# Substitutions in a minibinder against an actinomycete polyketide cyclase/dehydrase/lipid transport protein

Target, a polyketide cyclase/dehydrase/lipid transport protein from Actinomycetes: MTGVAPLPGAERGPHRAAHRTTVDHRSDGRHVVRRTVHAPPEAVWAVLADGWLYTAWVVGASRMRDVEDSWPAVGAKLHHSFGVWPAVLDDETQVVESEPQQLLRLIARGRPAGEAEVVVRLEALGADRTQVSIVEDVASGPGKVVPVAVRQPPIALRNSEALYRLALLAEGRWSGVSPETAENA

Starting binder: MTEKEKFKEIYKKMKEKFPDSFNMSEKEFLEFLHLYKSVGLFAIAEYLPFFTKEQLEFLAELFKKYFLENQ

A model of the two together, with the target as the first chain:
Amino acid sequence: MTGVAPLPGAERGPHRAAHRTTVDHRSDGRHVVRRTVHAPPEAVWAVLADGWLYTAWVVGASRMRDVEDSWPAVGAKLHHSFGVWPAVLDDETQVVESEPQQLLRLIARGRPAGEAEVVVRLEALGADRTQVSIVEDVASGPGKVVPVAVRQPPIALRNSEALYRLALLAEGRWSGVSPETAENA
Amino acid sequence: MTEKEKFKEIYKKMKEKFPDSFNMSEKEFLEFLHLYKSVGLFAIAEYLPFFTKEQLEFLAELFKKYFLENQ
């Protein structure tokens, strides 16, 4: 009986798992941040679909004030803060595209700073692994004056940490509900 | 290396690379780097006039070296 085992690398610590994030560059200068998550797409999606977990994995997000009941349906909103004191904005994040277990596209709107688009994509790598990718950039506002090559590195750094945190949340949920355990329940 | 140590190294290399044109104090530059790293893109747009294009490109490469490539 294979039973429920701890996540691979649990005794290795989170920092070793963090090495597995990669950053690639698109021809348009935007960075694609990728990470293998040791959980199936539905476990990753369960974290994305719980809007109250947003501040647990999105670096810089804080003070969740409201999650619309329809989250993560198209049009659903979160109301939270974003940034690091003293550069903290009240932010509204809205779903623009939602394909369960495959893709979540968001627009984050921070008054008066403008808008950012975030695309999270999930790709199954077999029964119990998912490649998660994130691309983020400024969509409108004064941040557009920052050249792409200059604004992308810190965005990629935040999103590398965000995918690490997302992985911990998804893998934590999955380790409590293995395929063998779920079948027997 | 701590974040503050990385920031100070970036400042040192900026001064070395641009001794005549990079005139920001260490304190001002470290405050800028904190905002740059923390996704204060709106706030850093106000700093852009204090940098040349070449300085910004070099800064971005140093940031990648210290924060993305050495992870």

All structures and binding outcomes described here are computed, not measured.

## L41I+Q71R

In the starting design, the initial incumbent, Leu41 of helix 3 rests against target Val138 and Arg151, while C-terminal Gln71 has no lasting contact. Here L41I+Q71R is predicted to keep binding steady. Ile41 retains both partners and adds target Gly143, and Arg71 lies near the like charge of target Arg16. Small opposing effects may cancel, or neither may matter. The incumbent stays.

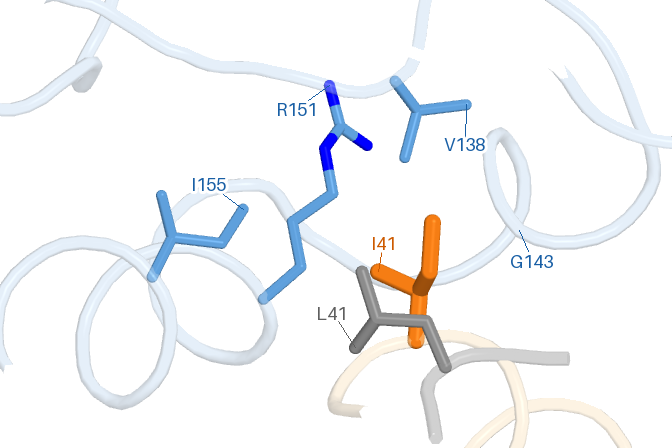
L41I beside target Val138, Gly143, Arg151 and Ile155, with the old side chain gray, the new one orange and target residues blue. The close-ups each come from a single predicted structure, whose polar contacts are dashed; only those that persist from model to model count as bonds in the text.

## L41I+E69K+Q71R

The same pair is joined by a charge reversal at binder Glu69, a tail residue that does not engage the target. The computed effect on binding is neutral. Ile41 now meets target Gly143, Val146 and Arg151, while Lys69 and Arg71 find no stable partner, which may explain why the added charge matters little. Nothing is carried forward.

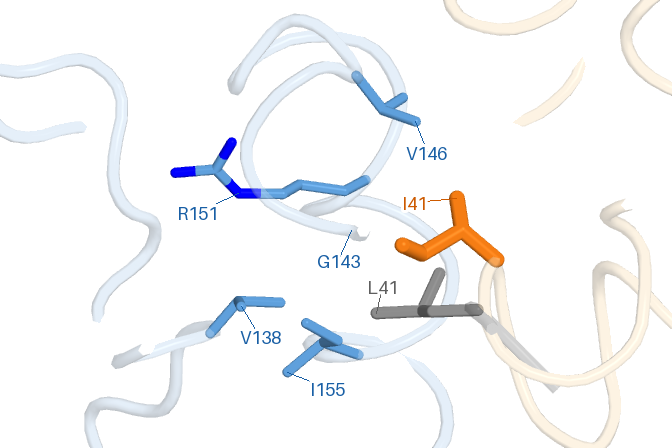
L41I with target Val138, Gly143, Val146, Arg151 and Ile155.

## L35Y+A45F+F67Y

Binder Leu35 grazes target Ala87, Ala45 grazes target Pro142 and Val145, and Phe67 lies against target Leu157. The prediction marks this variant as a far worse binder, and it is discarded. No reliable complex emerges, so new contacts cannot be read. A ring replacing the Ala45 methyl might crowd the interface, but the three substitutions cannot be separated.

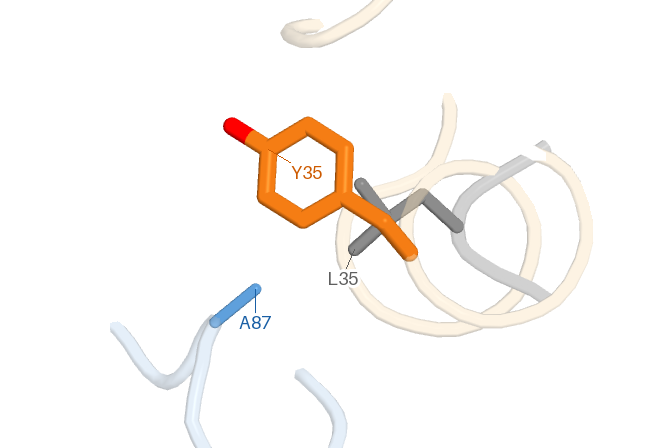
L35Y near target Ala87, with the variant laid onto the earlier design's pose.

## K37R+I44V+F63W

Binder Lys37 contacts target Leu157, Ile44 contacts target Val146, and Phe63 covers Pro153, Pro154 and Leu157 on a target helix. For this variant, predicted binding deteriorates sharply, leaving the incumbent in place. The binding mode is uncertain. Each substitution preserves chemical class but alters shape: valine is shorter, tryptophan is larger, and arginine ends in a broad guanidinium group. A close-fitting surface may not accept all three.

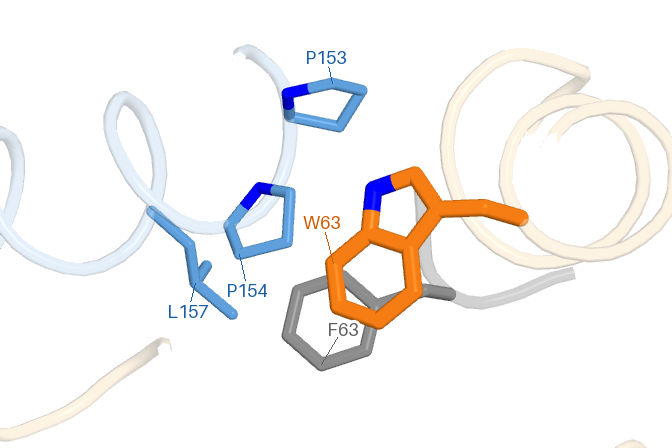
F63W with target Pro153, Pro154 and Leu157.

## L48I+A60R

Binder Leu48, in helix 3, touches target Val145 and Val146, and Ala60, in helix 4, touches target Val150. Predicted affinity for L48I+A60R drops steeply, and neither substitution is kept. The model cannot place the binder reliably. A long, charged arginine plausibly fits poorly where a methyl group meets valine, although altered branching at binder position 48 could also contribute.

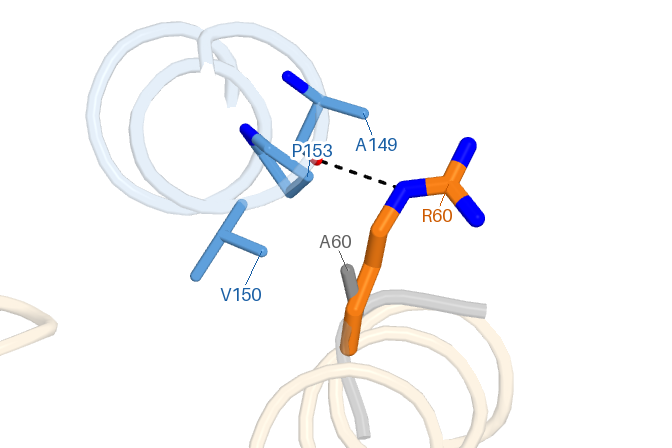
A60R with target Ala149, Val150 and Pro153.

## S38P+A45Y+L56I

Binder Ser38, at the end of helix 2, sits against target Val84. Ala45 skims target Pro142 and Val145, and Leu56 contacts target Val150. Following these substitutions, the binder is expected to hold the target far less tightly, so the incumbent stands. No dependable arrangement is found. Proline removes a backbone hydrogen-bond donor and may distort the helix end, while position 45 again receives a bulky ring.

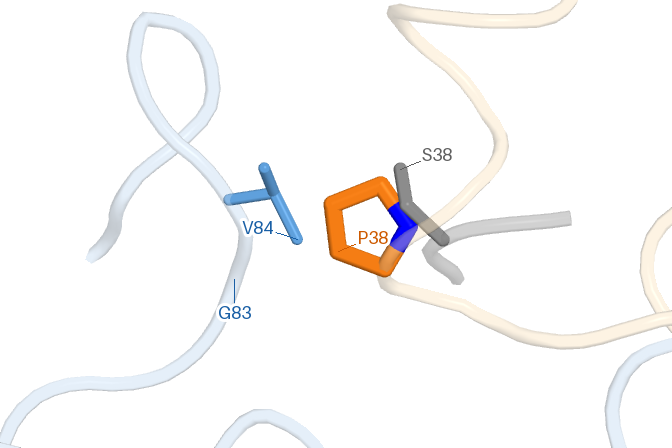
S38P near target Gly83 and Val84, with the variant laid onto the earlier design's pose.

## L35Y+S38Q+F42Y+L68E

Binder Leu35 and Ser38 border target Ala87 and Val84, respectively. Phe42 contacts target Ala113 and Pro142, and Leu68 contacts target Pro153, Ala156 and Leu157. Here the substitutions greatly lower predicted binding and are dropped. The geometry of the complex is unresolved. Placing a carboxylate on the nonpolar patch under binder position 68 is one likely cost, though it is not tested alone.

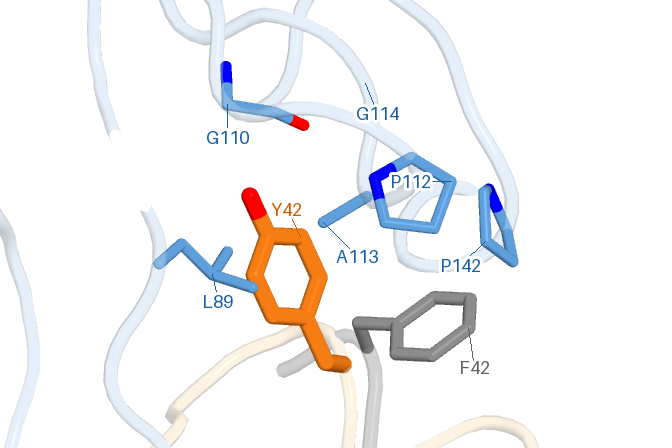
F42Y among target Leu89, Gly110, Pro112, Ala113, Gly114 and Pro142, with the variant laid onto the earlier design's pose.

## K37L+L48A+F63L

Binder Lys37 and Phe63 share target Leu157, with Phe63 also covering target Pro153 and Pro154. Binder Leu48 meets target Val145 and Val146. The computed effect on binding is strongly unfavorable, and the incumbent is retained. No trustworthy complex is obtained. Shrinking positions 48 and 63 together probably removes nonpolar surface from two parts of the interface.

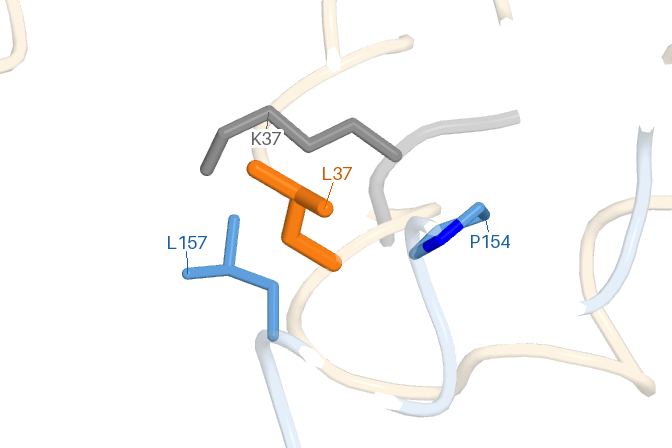
K37L with target Pro154 and Leu157.

## L41I+F42A

Binder Leu41 contacts target Val138 and Arg151, and its neighbor Phe42 contacts target Ala113 and Pro142. The prediction marks L41I+F42A as a better binder, and it becomes the incumbent. Ala42 keeps only target Ala113, whereas Ile41 reaches target Val138, Gly143, Val146, Arg151 and Ile155. Because the earlier L41I variants with Phe42 are neutral, removing the ring may let isoleucine settle more fully into this mostly nonpolar site. F42A is not tested alone.

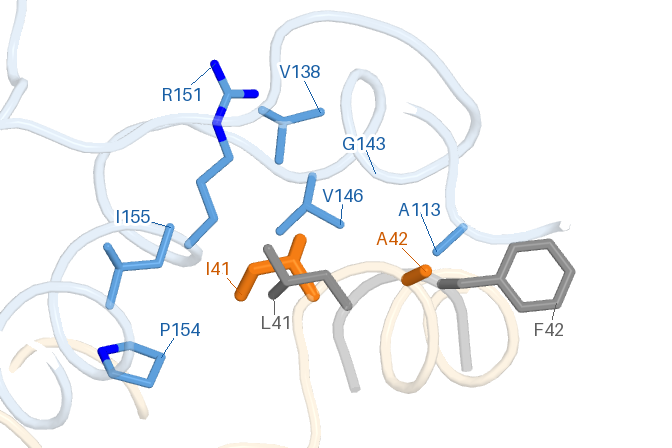
L41I+F42A with target Ala113, Val138, Gly143, Val146, Arg151, Pro154 and Ile155.

## E28D+V39G+A43G

In the new incumbent, loop residue Val39 only brushes target Phe82, Gly83 and Val84. Binder Glu28 and Ala43 have no persistent contacts. For this variant, predicted binding improves, and all three substitutions are carried forward. Gly39 lies lightly against target Pro154 and Arg158, while Asp28 and Gly43 remain unengaged. The contacts do not explain the gain, though glycines may ease the turn into binder helix 3.

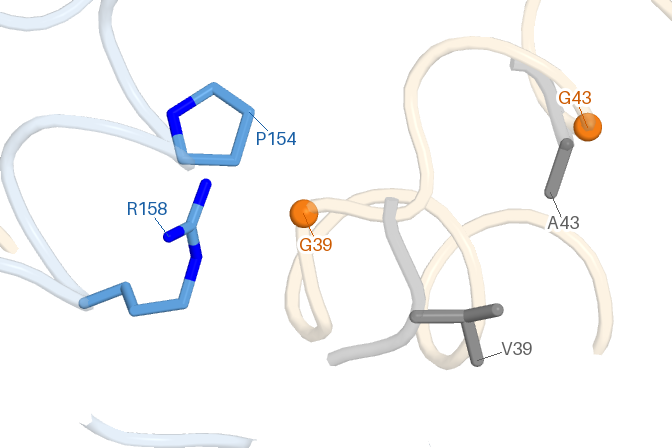
V39G+A43G near target Pro154 and Arg158, with the old binder laid onto the new pose.

## H34K+L35F+G40N+Q71R

Binder His34, Leu35 and Gly40 make no stable contact in the incumbent, and Gln71 just reaches target His19. Predicted affinity for the variant goes up, making it the incumbent. Arg71 still only grazes target His19, and the other new residues do not engage the target, so the contacts offer no explanation. An effect on the binder's own conformation is possible. Phe35 shows that a ring is acceptable at that position in this background.

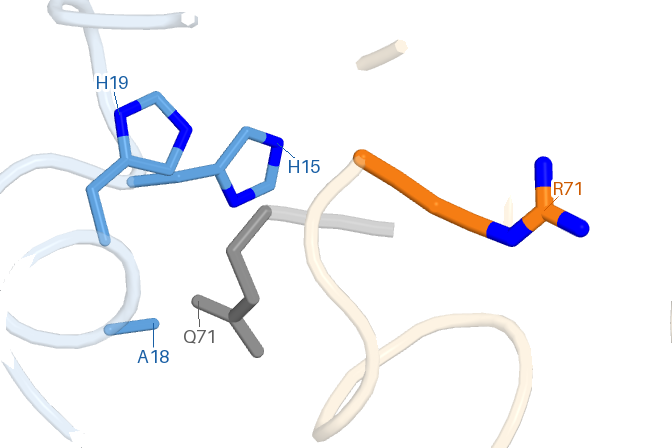
Q71R with target His15, Ala18 and His19.

## D28A+L68I

Binder Asp28 has no target partner, while Leu68 lies on target Pro153, Ala156 and Leu157. Following D28A+L68I, the binder is expected to hold the target about as tightly as the incumbent, which stays. Ala28 is likewise unengaged, and Ile68 trades target Ala156 for Val23 while keeping Pro153 and Leu157. An aliphatic side chain of equal size apparently serves this patch equally well.

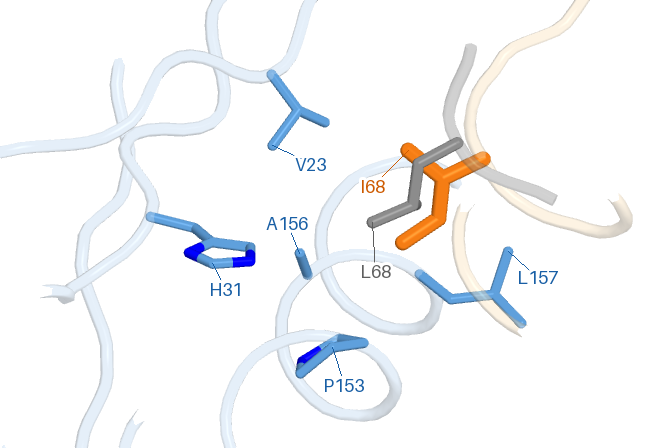
L68I with target Val23, His31, Pro153, Ala156 and Leu157.

## S38R+N40M+F63L+F67D

Binder Ser38 now skims target Arg158, and Asn40 has no partner. Binder Phe63 covers target Pro153, Pro154 and Leu157, the last shared with Phe67. Here the substitutions lower predicted binding severely and are rejected. The model yields no credible complex. Losing both rings, one to a charged aspartate, probably strips nonpolar cover from the target helix, and Arg38 might also repel target Arg158.

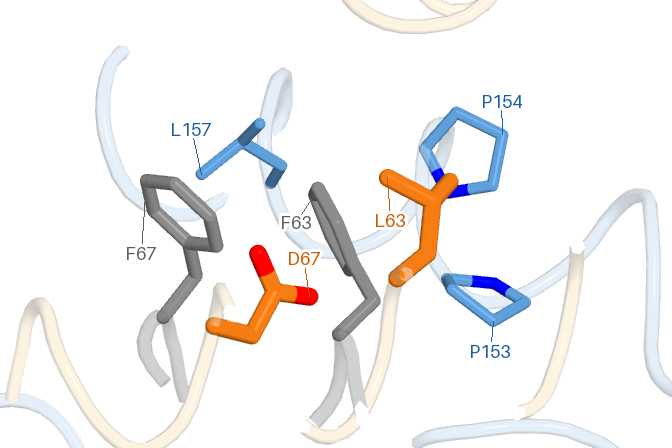
F63L+F67D with target Pro153, Pro154 and Leu157.

## K13I+I41L+A42M+E57K

Binder Ile41 contacts target Val138, Gly143, Val146, Arg151 and Ile155. Ala42 lightly touches target Pro142 and Gly143, Glu57 grazes target Val150, and Lys13 has no partner. The computed effect on binding is unfavorable, so the incumbent remains. Leu41 loses target Val146 and Ile155, while Met42 contacts target Ala113 and Pro142, as Phe42 originally does. Ile13 and Lys57 make no lasting contact. The result fits a preference for isoleucine beside a small residue, without isolating it.

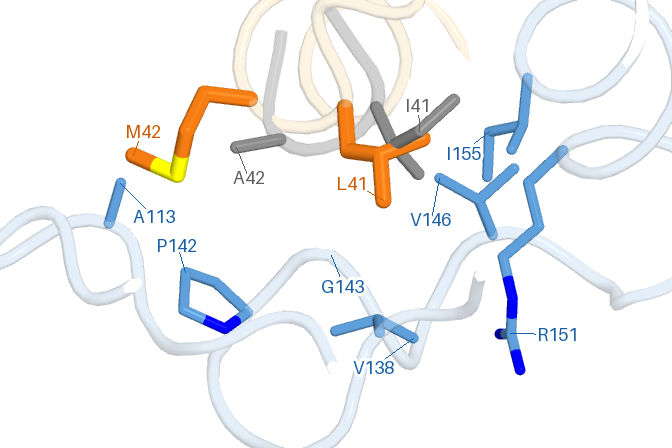
I41L+A42M with target Ala113, Val138, Pro142, Gly143, Val146, Arg151 and Ile155.

## L48F+R71Y

Binder Leu48 rests on target Val145 and Val146, and Arg71 brushes target His19. The prediction marks L48F+R71Y as a worse binder, and it is not adopted. Phe48 leaves both valines for target Pro147, and Tyr71 only grazes target Ala18. The lost valine contacts are the likelier cause, consistent with the poor predictions for variants carrying Ile48 or Ala48.

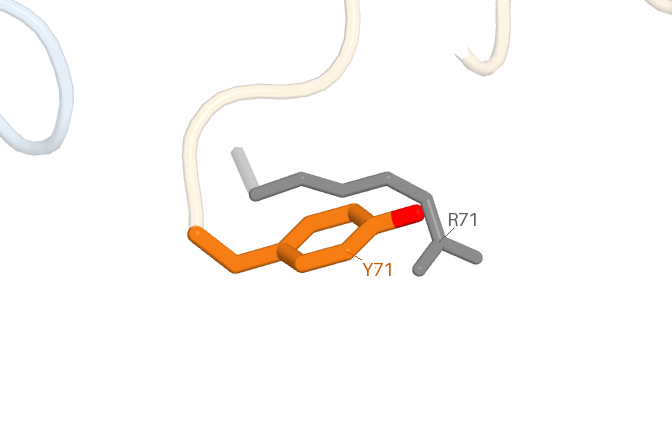
R71Y, with no target residue close enough to be drawn.

## E57Q+F67I

Binder Glu57 sits at the edge of target Val150, and Phe67 contacts target Leu157. For this variant, predicted binding is essentially unchanged, and the incumbent stays. Ile67 keeps target Leu157, and Gln57 grazes target Ala149. Elsewhere, binder Ala60 gains contact with target Val150, and Arg71 meets target Leu157 and hydrogen-bonds to the backbone of target Thr21, without net benefit. Position 67 seems to need nonpolar surface rather than a ring.

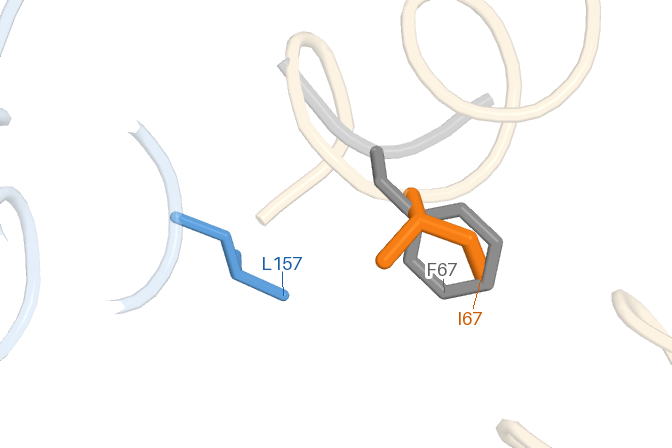
F67I with target Leu157.

## The final design and what the target favors

The best design carries E28D+H34K+L35F+V39G+G40N+L41I+F42A+A43G+Q71R. It is predicted to bind far better than the starting design, with a confidently modelled interface.

Final binder: MTEKEKFKEIYKKMKEKFPDSFNMSEKDFLEFLKFYKSGNIAGIAEYLPFFTKEQLEFLAELFKKYFLENR

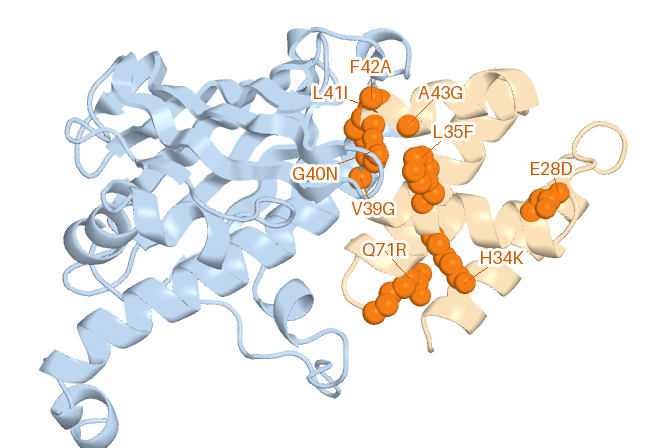
The whole final complex, with the target pale blue, the binder pale orange and side chains that differ from the start as orange spheres.

The predictions favor close nonpolar coverage of the target from Val138 to Leu157. Binder Ile41, next to a small residue at 42, occupies the site formed by target Val138, Gly143, Val146, Arg151 and Ile155. Binder Ile44 and Leu48 cover target Val146, with Leu48 also reaching Val145, and Leu56 meets target Val150. Binder Tyr36, never varied, hydrogen-bonds to the backbone of target Val150 and lies against Pro154.

Along the target helix bearing Pro153, Pro154, Ala156 and Leu157, the predictions favor phenylalanine at binder position 63 and hydrophobic residues at 67 and 68, where isoleucine is tolerated. Binder Lys37 adds contact with target Leu157, and Lys64 lies on target Pro153 and hydrogen-bonds to target His25. Glycines at binder positions 39 and 43 accompany a predicted gain, although their role is uncertain.

The predictions disfavor acidic residues at binder positions 67 and 68, bulky residues at 42, 45 and 60, and replacement of Lys37, Ser38, Leu48 or Phe63. Each of these cautions rests on variants with several substitutions, so the cost of any single change remains an inference.